# Side-chain swaps in a minibinder against a Hexamita inflata HEAT repeat protein

The target was a HEAT repeat domain-containing protein from Hexamita inflata.

Target sequence: MKETERSGNWFQDVFKIIKCSQNTYLEGWSGIKQIISESESRVVQCGINALEVYIIRENELDIEVLKQLANNEDNGVRQKVARICVENVGNEKYGQQIKEIIIQMKNGEQNEEVQKILDGVE

Starting binder: SNRERFARFYSGFERGVNGADDISEGQKAILKNAMKDLVDRLVAAVRSTREAKLIIKHLKDKLGQFPPFREPLQ

The predicted pose of the binder on its target:
């Protein structure tokens, strides 16, 4: 029998958010890729947030990582991928590849919040 | 300026932490020191207003899920 993890004390959760932010916004692509390799969806979402910042800062995007995350089983992860794709579909370097991800997600997505983002309704 | 944007964000974070009555003073110091370090390094690292605004939005979205930060980070 495993101990049940409880999220009753916000201190640890807030501290984790701060540490994830340090490890992604400040550490570059190696930090983003390391965070994304984690299994916990909340931690993966931190890496995805930083990915969006690095598109702005460096005009760099690992399209293959984004494609993998677009198929994540957690709709929270898929919502963030959808938002990044929609916000960056006009990117001159990656726009066509991003457009292809949006089309693929639209064809398969059943979550209403993800669909809303992909259709541009908010 | 971006320094001012991050300073306002930190001030809201600090208010939320200081107002909490369910964590110790030691825990409050840990959070404030960690956030201060993050904010200071972000001020040095960000290159644009768009970047700074996006990072602050991300932080507010994640932190605003917790009661101590619902109001102070608006």
């Amino acid at each position: 029998m495993k101990e049940t993890e409880r999220s009753g004390n916000w201190f640890q959760d807030v501290f984790k958010i701060i540490k994830c932010s340090q490890n992604t916004y400040l550490e570059g692509w190696s930090g983003i890729k390391q965070i994304i390799s984690e299994s916990e969806s909340r931690v993966v979402q931190c890496g995805i947030n930083a990915l969006e910042v690095y598109i702005i800062r460096e005009n760099e995007l690992d399209i293959e990582v984004l494609k993998q995350l677009a198929n994540n089983e957690d709709n929270g992860v898929r919502q963030k991928v959808a938002r990044i794709c929609v916000e960056n579909v006009g990117n001159e370097k990656y726009g066509q590849q991003i457009k292809e991800i949006i089309i693929q997600m639209k064809n398969g997505e059943q979550n209403e919040e993800v669909q809303k983002i992909l259709d541009g309704v908010e | 300026s971006n320094r001012e944007r991050f300073a306002r964000f930190y001030s809201g974070f600090e208010r939320g932490v200081n107002g909490a009555d369910d964590i110790s003073e030691g825990q409050k110091a840990i959070l404030k020191n960690a956030m201060k370090d993050l904010v200071d390094r972000l001020v040095a690292a960000v290159r644009s207003t768009r970047e700074a605004k996006l990072i602050i939005k991300h932080l507010k979205d994640k932190l605003g899920q917790f009661p101590p930060f619902r109001e102070p980070l608006q």

Nothing here was measured: every structure and outcome was a computed prediction.

## Step 1: D37E/F66Y

D37, on the binder's second helix, hydrogen-bonded to target Q22, while loop residue F66 lay against target W10, D13, V14 and I17. With D37E/F66Y, predicted engagement held steady, so the starting design remained the baseline, the best design so far. The longer E37 only grazed Q22. Y66 kept the ring's contacts and added a hydrogen bond to target D13, perhaps offsetting the lost one.

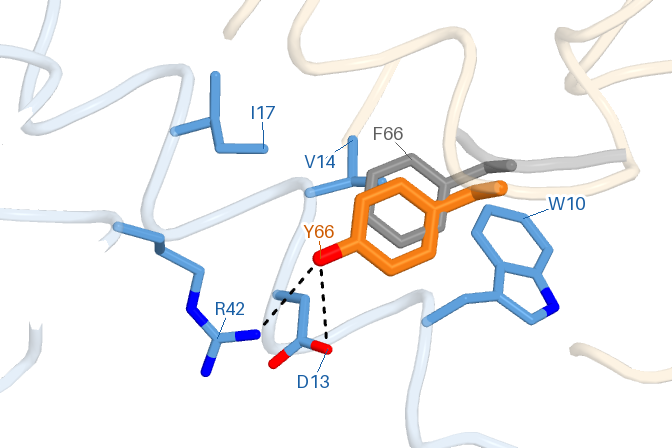
F66Y beside target W10, D13, V14, I17 and R42, with the old side chain gray, the new one orange and target residues blue. Here and below, any dashes link polar atoms that lie close in one sampled model; the text goes by what most predictions agree on, which may be fewer bonds.

## Step 2: D22M/Q27L

Binder D22, in a loop, packed against and hydrogen-bonded to target W10, and Q27 on helix 2 touched target F11. The pair was predicted to come out level with the baseline. M22 left W10 and only brushed target S7, while L27 still met F11. Greasier side chains apparently offered no net advantage here.

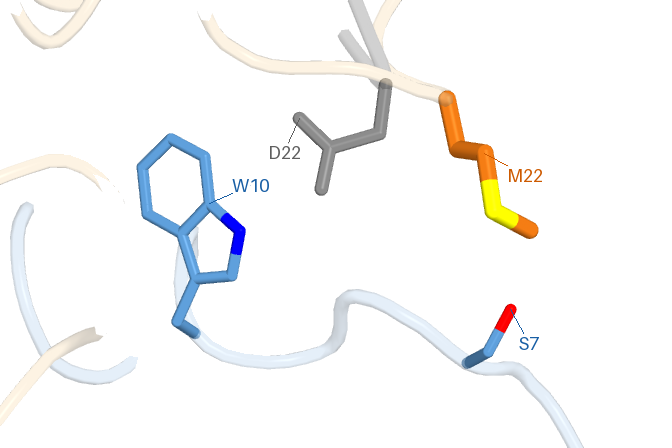
D22M with target S7 and W10.

## Step 3: Q27W/K62Y

Aromatic rings replaced binder Q27, next to target F11, and helix 3 residue K62, next to target I17. The modelled binder performed like the baseline. W27 spread across target F11, Q12 and F15, and Y62 reached target R42 as well as I17. However, binder F13, I30 and L63 each gave up some packing, so the rings may simply have redistributed contact.

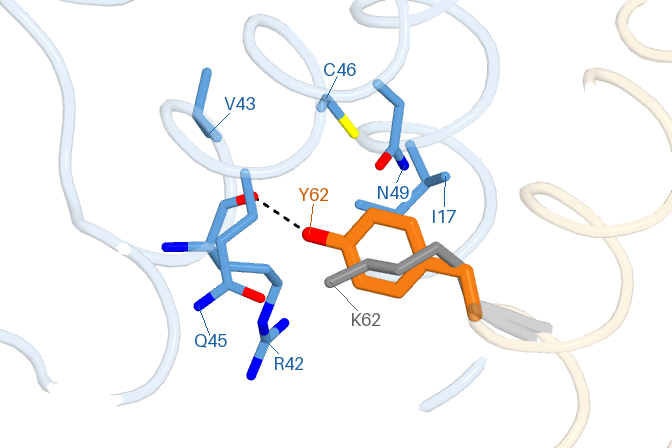
K62Y among target I17, R42, V43, Q45, C46 and N49.

## Step 4: F13I/D37E

F13, on the binder's first helix, rested on target V14 and I18; its swap came with D37E at the hydrogen bond to target Q22. This amounted to a neutral change in predicted binding. I13 made no lasting target contact and E37 hardly reached Q22, although binder R41 gained a salt bridge to target E27. Neither original contact looked essential.

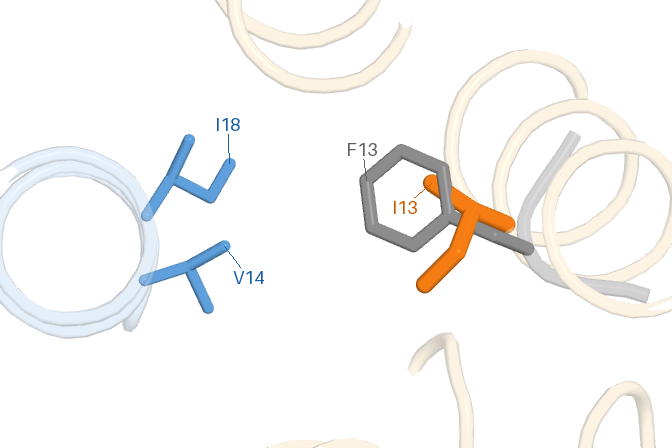
F13I with target V14 and I18.

## Step 5: L42N/L59F

Binder L42 on helix 2 packed against target Y25 and L26, whereas L59 on helix 3 only skimmed target S21. The variant's computed engagement was about unchanged. N42 nearly lost contact with Y25 and L26, but F59 now leaned on Y25, plausibly replacing some of the hydrophobic cover.

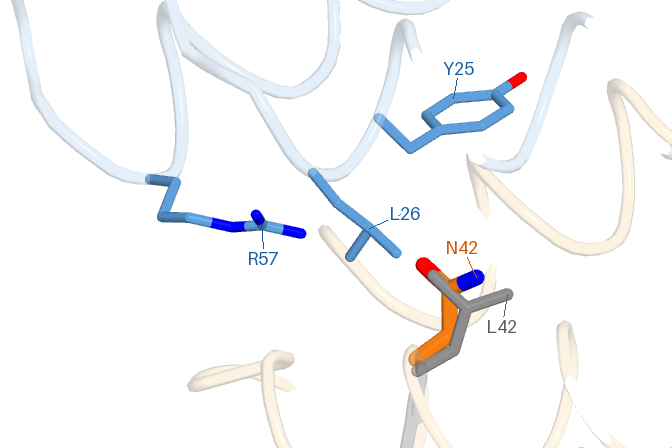
L42N near target Y25, L26 and R57.

## Step 6: I23W/E51W

Binder loop residue I23 touched target W10, and E51 on helix 3 lay against target V53 and formed a salt bridge with R57. The double tryptophan was predicted to fall behind the baseline. W23 contacted target W10, F11 and V14 and hydrogen-bonded to N9, but binder A20 and D22 came away from W10. W51 sat on target Y25, without the salt bridge. Either the disturbed loop or the lost charge pair could have been responsible.

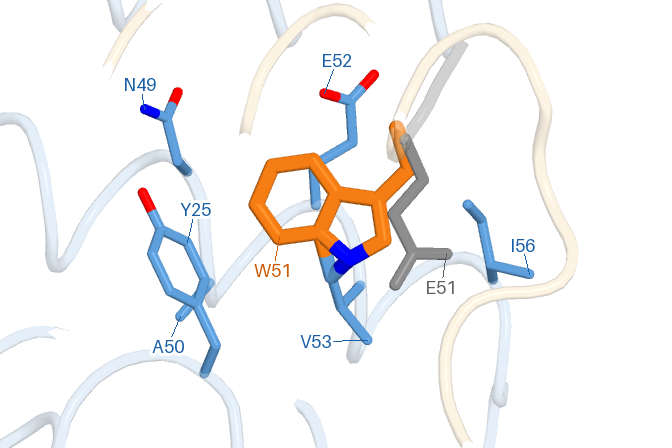
E51W, with the old binder laid onto the new pose, near target Y25, N49, A50, E52, V53 and I56.

## Step 7: L31K/I55K

Binder L31, on helix 2, nestled among target W10, F11, V14 and F15, and I55, on helix 3, packed against target Y25 and V53. With lysine at both, the binder underperformed the baseline by a wide margin in the prediction. No reliable bound arrangement emerged, so new contacts could not be read. Burying positive charges against two hydrophobic patches was probably costly, though their shares could not be separated.

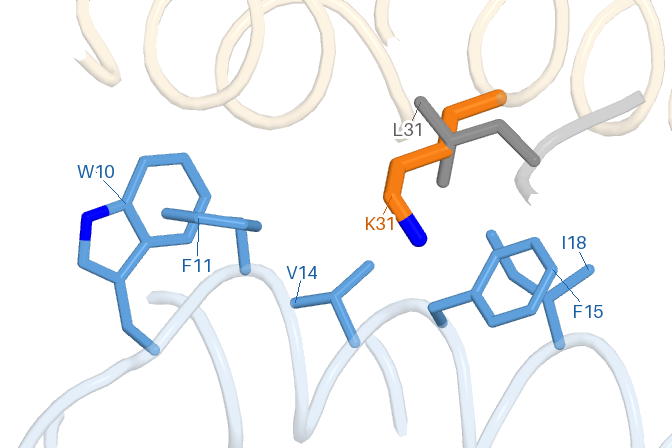
L31K with target W10, F11, V14, F15 and I18.

## Step 8: M35L/L54H

Binder M35 on helix 2 touched target I18, and L54 on helix 3 covered target E52, V53 and I56. The pair was a downgrade to predicted binding. L35 still met I18, and H54 kept leucine's partners while adding a hydrogen bond to E52. The contacts did not explain the loss, though a polar ring may have suited V53 and I56 less well.

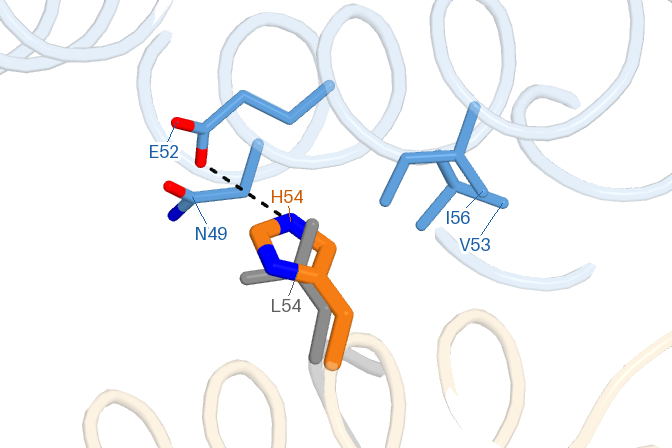
L54H against target N49, E52, V53 and I56.

## Step 9: L31R/E51P

These swaps took binder L31 from the target's W10, F11, V14 and F15 cluster, and binder E51 from target V53 and R57. Predicted engagement faded sharply, and the binder's placement became too uncertain to interpret. Arginine brought a long, positive side chain to a hydrophobic site, while proline removed the salt bridge and may have distorted helix 3. Either might have sufficed.

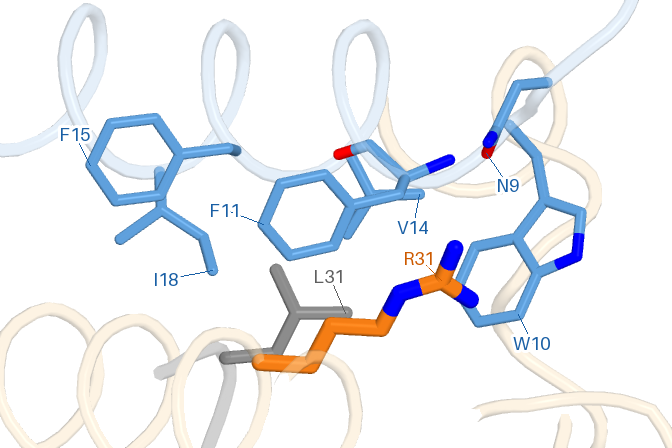
L31R, with the variant laid onto the earlier design's pose, beside target N9, W10, F11, V14, F15 and I18.

## Step 10: L38Q/E51Y

Binder L38, on helix 2, lay across target I18, S21 and Q22, and its swap accompanied another replacement of E51, the partner of target R57. The variant was expected to trail the baseline. Q38 hydrogen-bonded to target S21 but left I18. Y51 bonded to the backbone of target Y25 and still touched V53 and R57, while binder L42, L54 and I55 each lost some packing. The new hydrogen bonds probably failed to repay the lost packing and salt bridge.

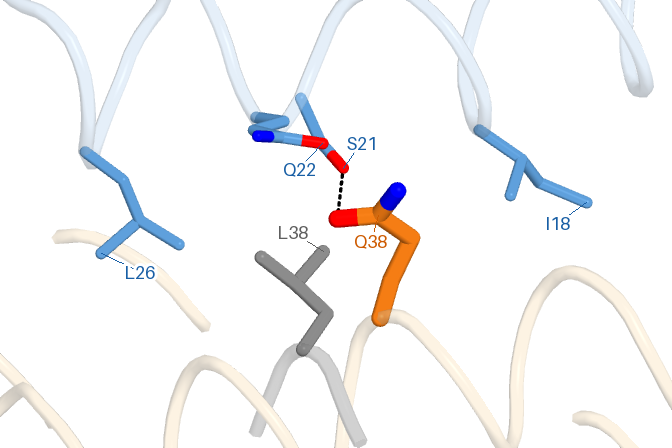
L38Q with target I18, S21, Q22 and L26.

## Step 11: D37T/H58Y

Binder D37 hydrogen-bonded to target Q22, while H58 on helix 3 bonded to target Y25 and E52 and touched N49. The modelled variant matched the baseline. T37 scarcely met Q22, and binder R41 again paired with target E27. Y58 kept the N49 contact and the E52 bond but not the Y25 bond, which therefore seemed dispensable.

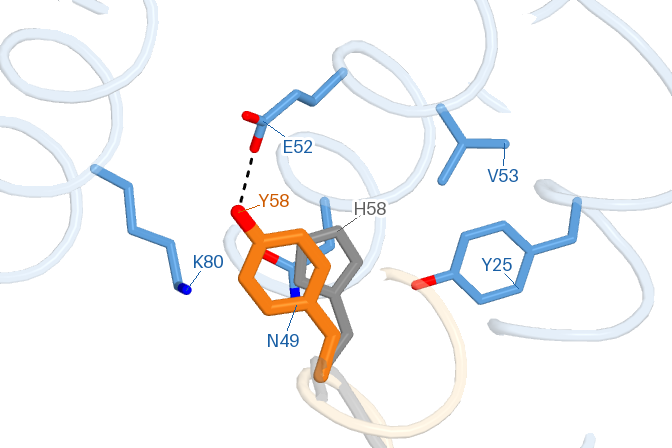
H58Y among target Y25, N49, E52, V53 and K80.

## Step 12: A45S/K62Q

Binder A45, on helix 2, only grazed target L26 and R57, and K62 rested on target I17. Together the swaps were a large upgrade to predicted binding, and the variant became the baseline. The contacts offered little explanation: S45 stayed peripheral, Q62 still touched I17, and binder H58 lost its bond to target Y25. Removing a positive charge near target R42 and K80 may have eased repulsion, although Y62 had also removed it in step 3 without a net gain. Neither swap could be credited alone.

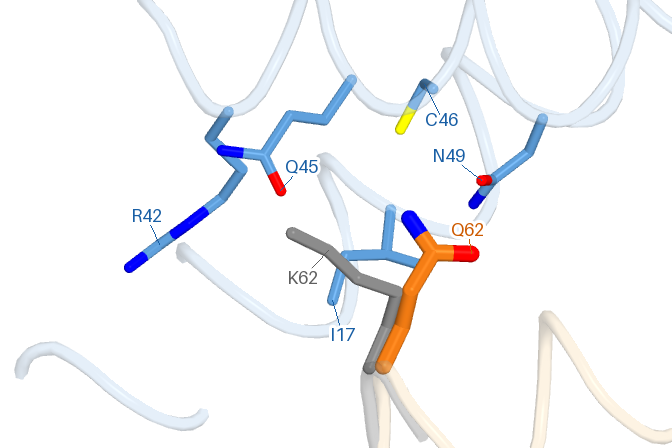
K62Q with target I17, R42, Q45, C46 and N49.

## Step 13: L31E/A34S

In the new baseline, binder L31 still contacted target W10, F11, V14 and F15, and nearby A34 touched target I18. Predicted engagement remained steady after both swaps. E31 retained only F11, but S34 touched F15 as well as I18, and binder I23 picked up F11. Neighbours may have compensated. Evidently position 31 could accept a charge in this background, at least a negative one.

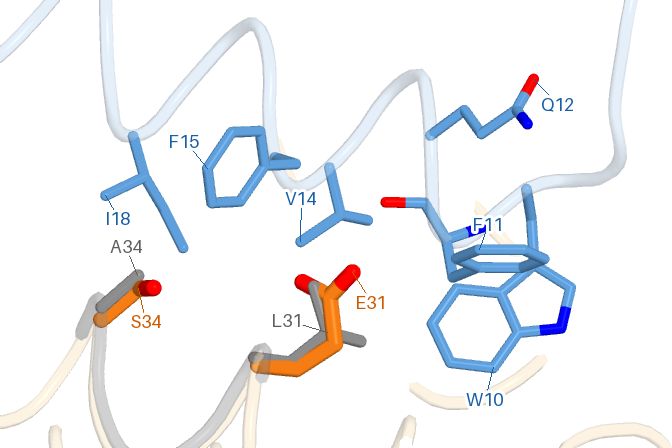
L31E and A34S with target W10, F11, Q12, V14, F15 and I18.

## Step 14: Q27S/S45I

Binder Q27 lay on target F11, and S45 sat just at the edge of target L26 and R57. The variant was predicted to finish even with the baseline. S27 still reached F11, and I45 packed against L26, while binder L38 left target I18 and binder R47 left target R57. Serine thus seemed inessential at 45, hinting that position 62 had mattered more in step 12.

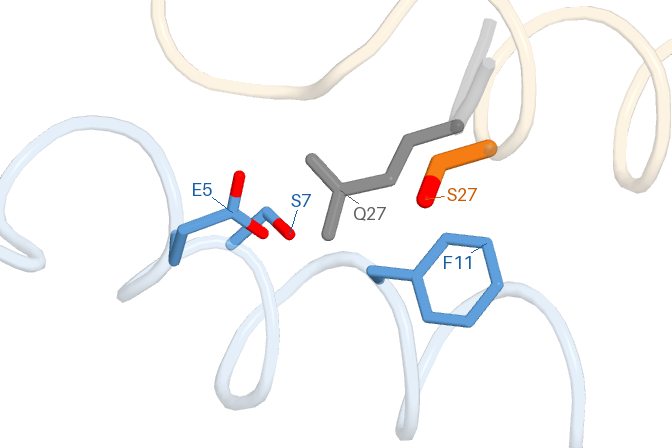
Q27S near target E5, S7 and F11.

## Step 15: Q27M/L31Q

Both swaps were on helix 2, where binder Q27 touched target F11 and L31 occupied the W10, F11, V14 and F15 cluster. In the model, the binder performed about as well as the baseline. M27 stayed on F11. Q31 packed against F11 and V14 and hydrogen-bonded to the F11 backbone, and binder I23 again reached F11. That bond may have helped accommodate a polar group.

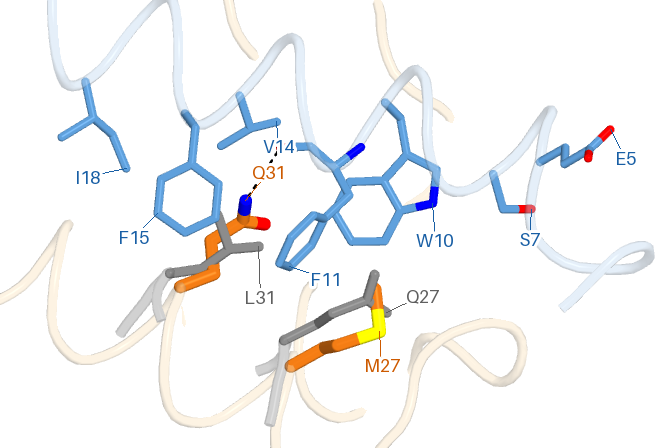
L31Q and Q27M with target E5, S7, W10, F11, V14, F15 and I18.

## Step 16: Q62Y/F66Y

Binder Q62 touched target I17, and F66 covered target W10, D13, V14 and I17. The paired tyrosines were a step down in predicted binding. Y62 kept I17 and added packing and backbone hydrogen bonds with target R42 and C46. Y66 bonded to target D13 and R42 but lost I17. Each tyrosine had been tolerated in a separate variant of the starting design, so they may have crowded each other, or the loss of glutamine may have been the cost.

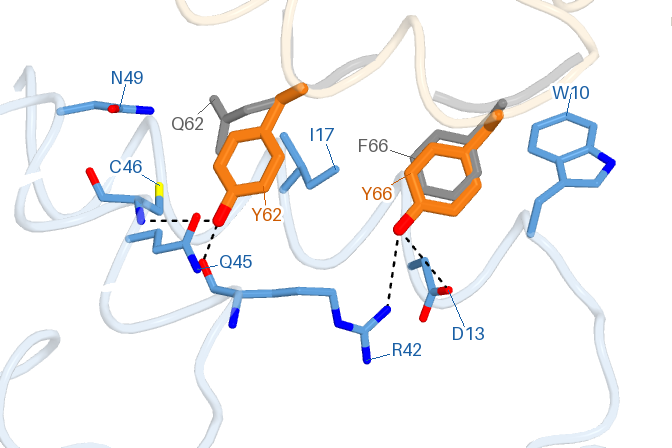
F66Y and Q62Y among target W10, D13, I17, R42, Q45, C46 and N49.

## Step 17: R50I/Q62E

On the binder's third helix, R50 packed against target I56 and Q62 against target I17. Predicted engagement intensified, and this variant became the baseline. I50 kept the I56 contact, now with a wholly hydrophobic side chain. E62 retained I17, touched target C46, hydrogen-bonded to N49 and formed a salt bridge with K80. That complementary charge was an attractive explanation, but I50 may also have contributed.

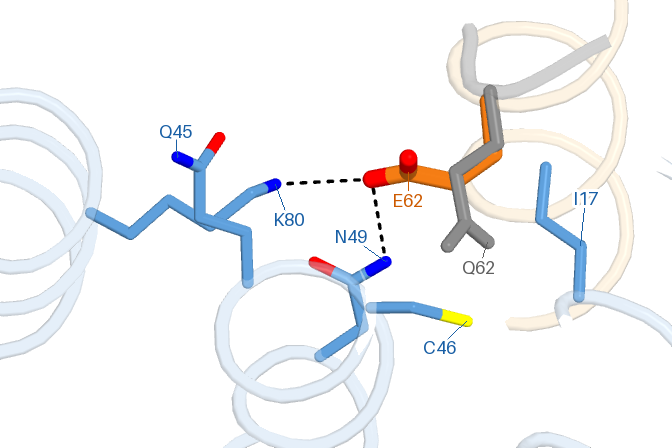
Q62E with target I17, Q45, C46, N49 and K80.

## Step 18: I23L/L54W

Binder I23 lay against target W10, and L54 against target E52 and V53. The pair was predicted to rank behind the baseline, which was retained. L23 kept W10 and added target F11, but W54 exchanged E52 and V53 for I56, and binder L42 lost target Y25. As with histidine earlier, a ring at 54 may have fitted less well than leucine.

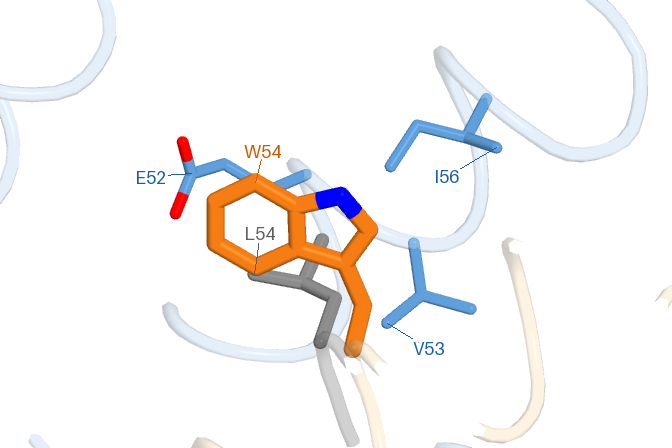
L54W with target E52, V53 and I56.

## What this target wants from a binder

The best design was the step 17 variant, A45S/R50I/K62E relative to the start. It was predicted to bind far better than the starting design, with a confidently modelled interface.

Final binder: SNRERFARFYSGFERGVNGADDISEGQKAILKNAMKDLVDRLVASVRSTIEAKLIIKHLKDELGQFPPFREPLQ

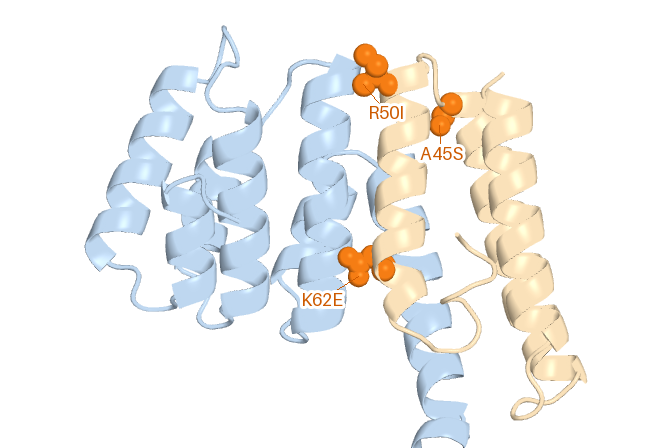
The final complex, with the target pale blue, the binder pale orange and side chains that differ from the start as orange spheres.

The predictions favored hydrophobic cover over two target regions. Binder I23, I30, L31, M35, L63, F66 and F69 covered the patch running from W10 to I18. Binder L42, I50, L54 and I55 covered Y25, L26, V53 and I56, with L38 in between, on target S21 and Q22. Leucine was the safest choice at 38 and 54.

They also favored acidic side chains facing the target's basic ones: binder E51 opposite R57, and E62 opposite K80. Both gains included a swap at 62, from lysine to glutamine and then to glutamate, and every variant that replaced E51 fared worse. Since all swaps came in pairs, these assignments remained inferences.

Binder positions 27 and 37 tolerated varied side chains, and 31 accepted glutamine or glutamate. The predictions argued against lysine or arginine at 31, lysine at 55, rings at 54, proline or aromatics at 51, and tyrosines at both 62 and 66. Added bulk or hydrogen bonds did not by themselves improve predicted binding.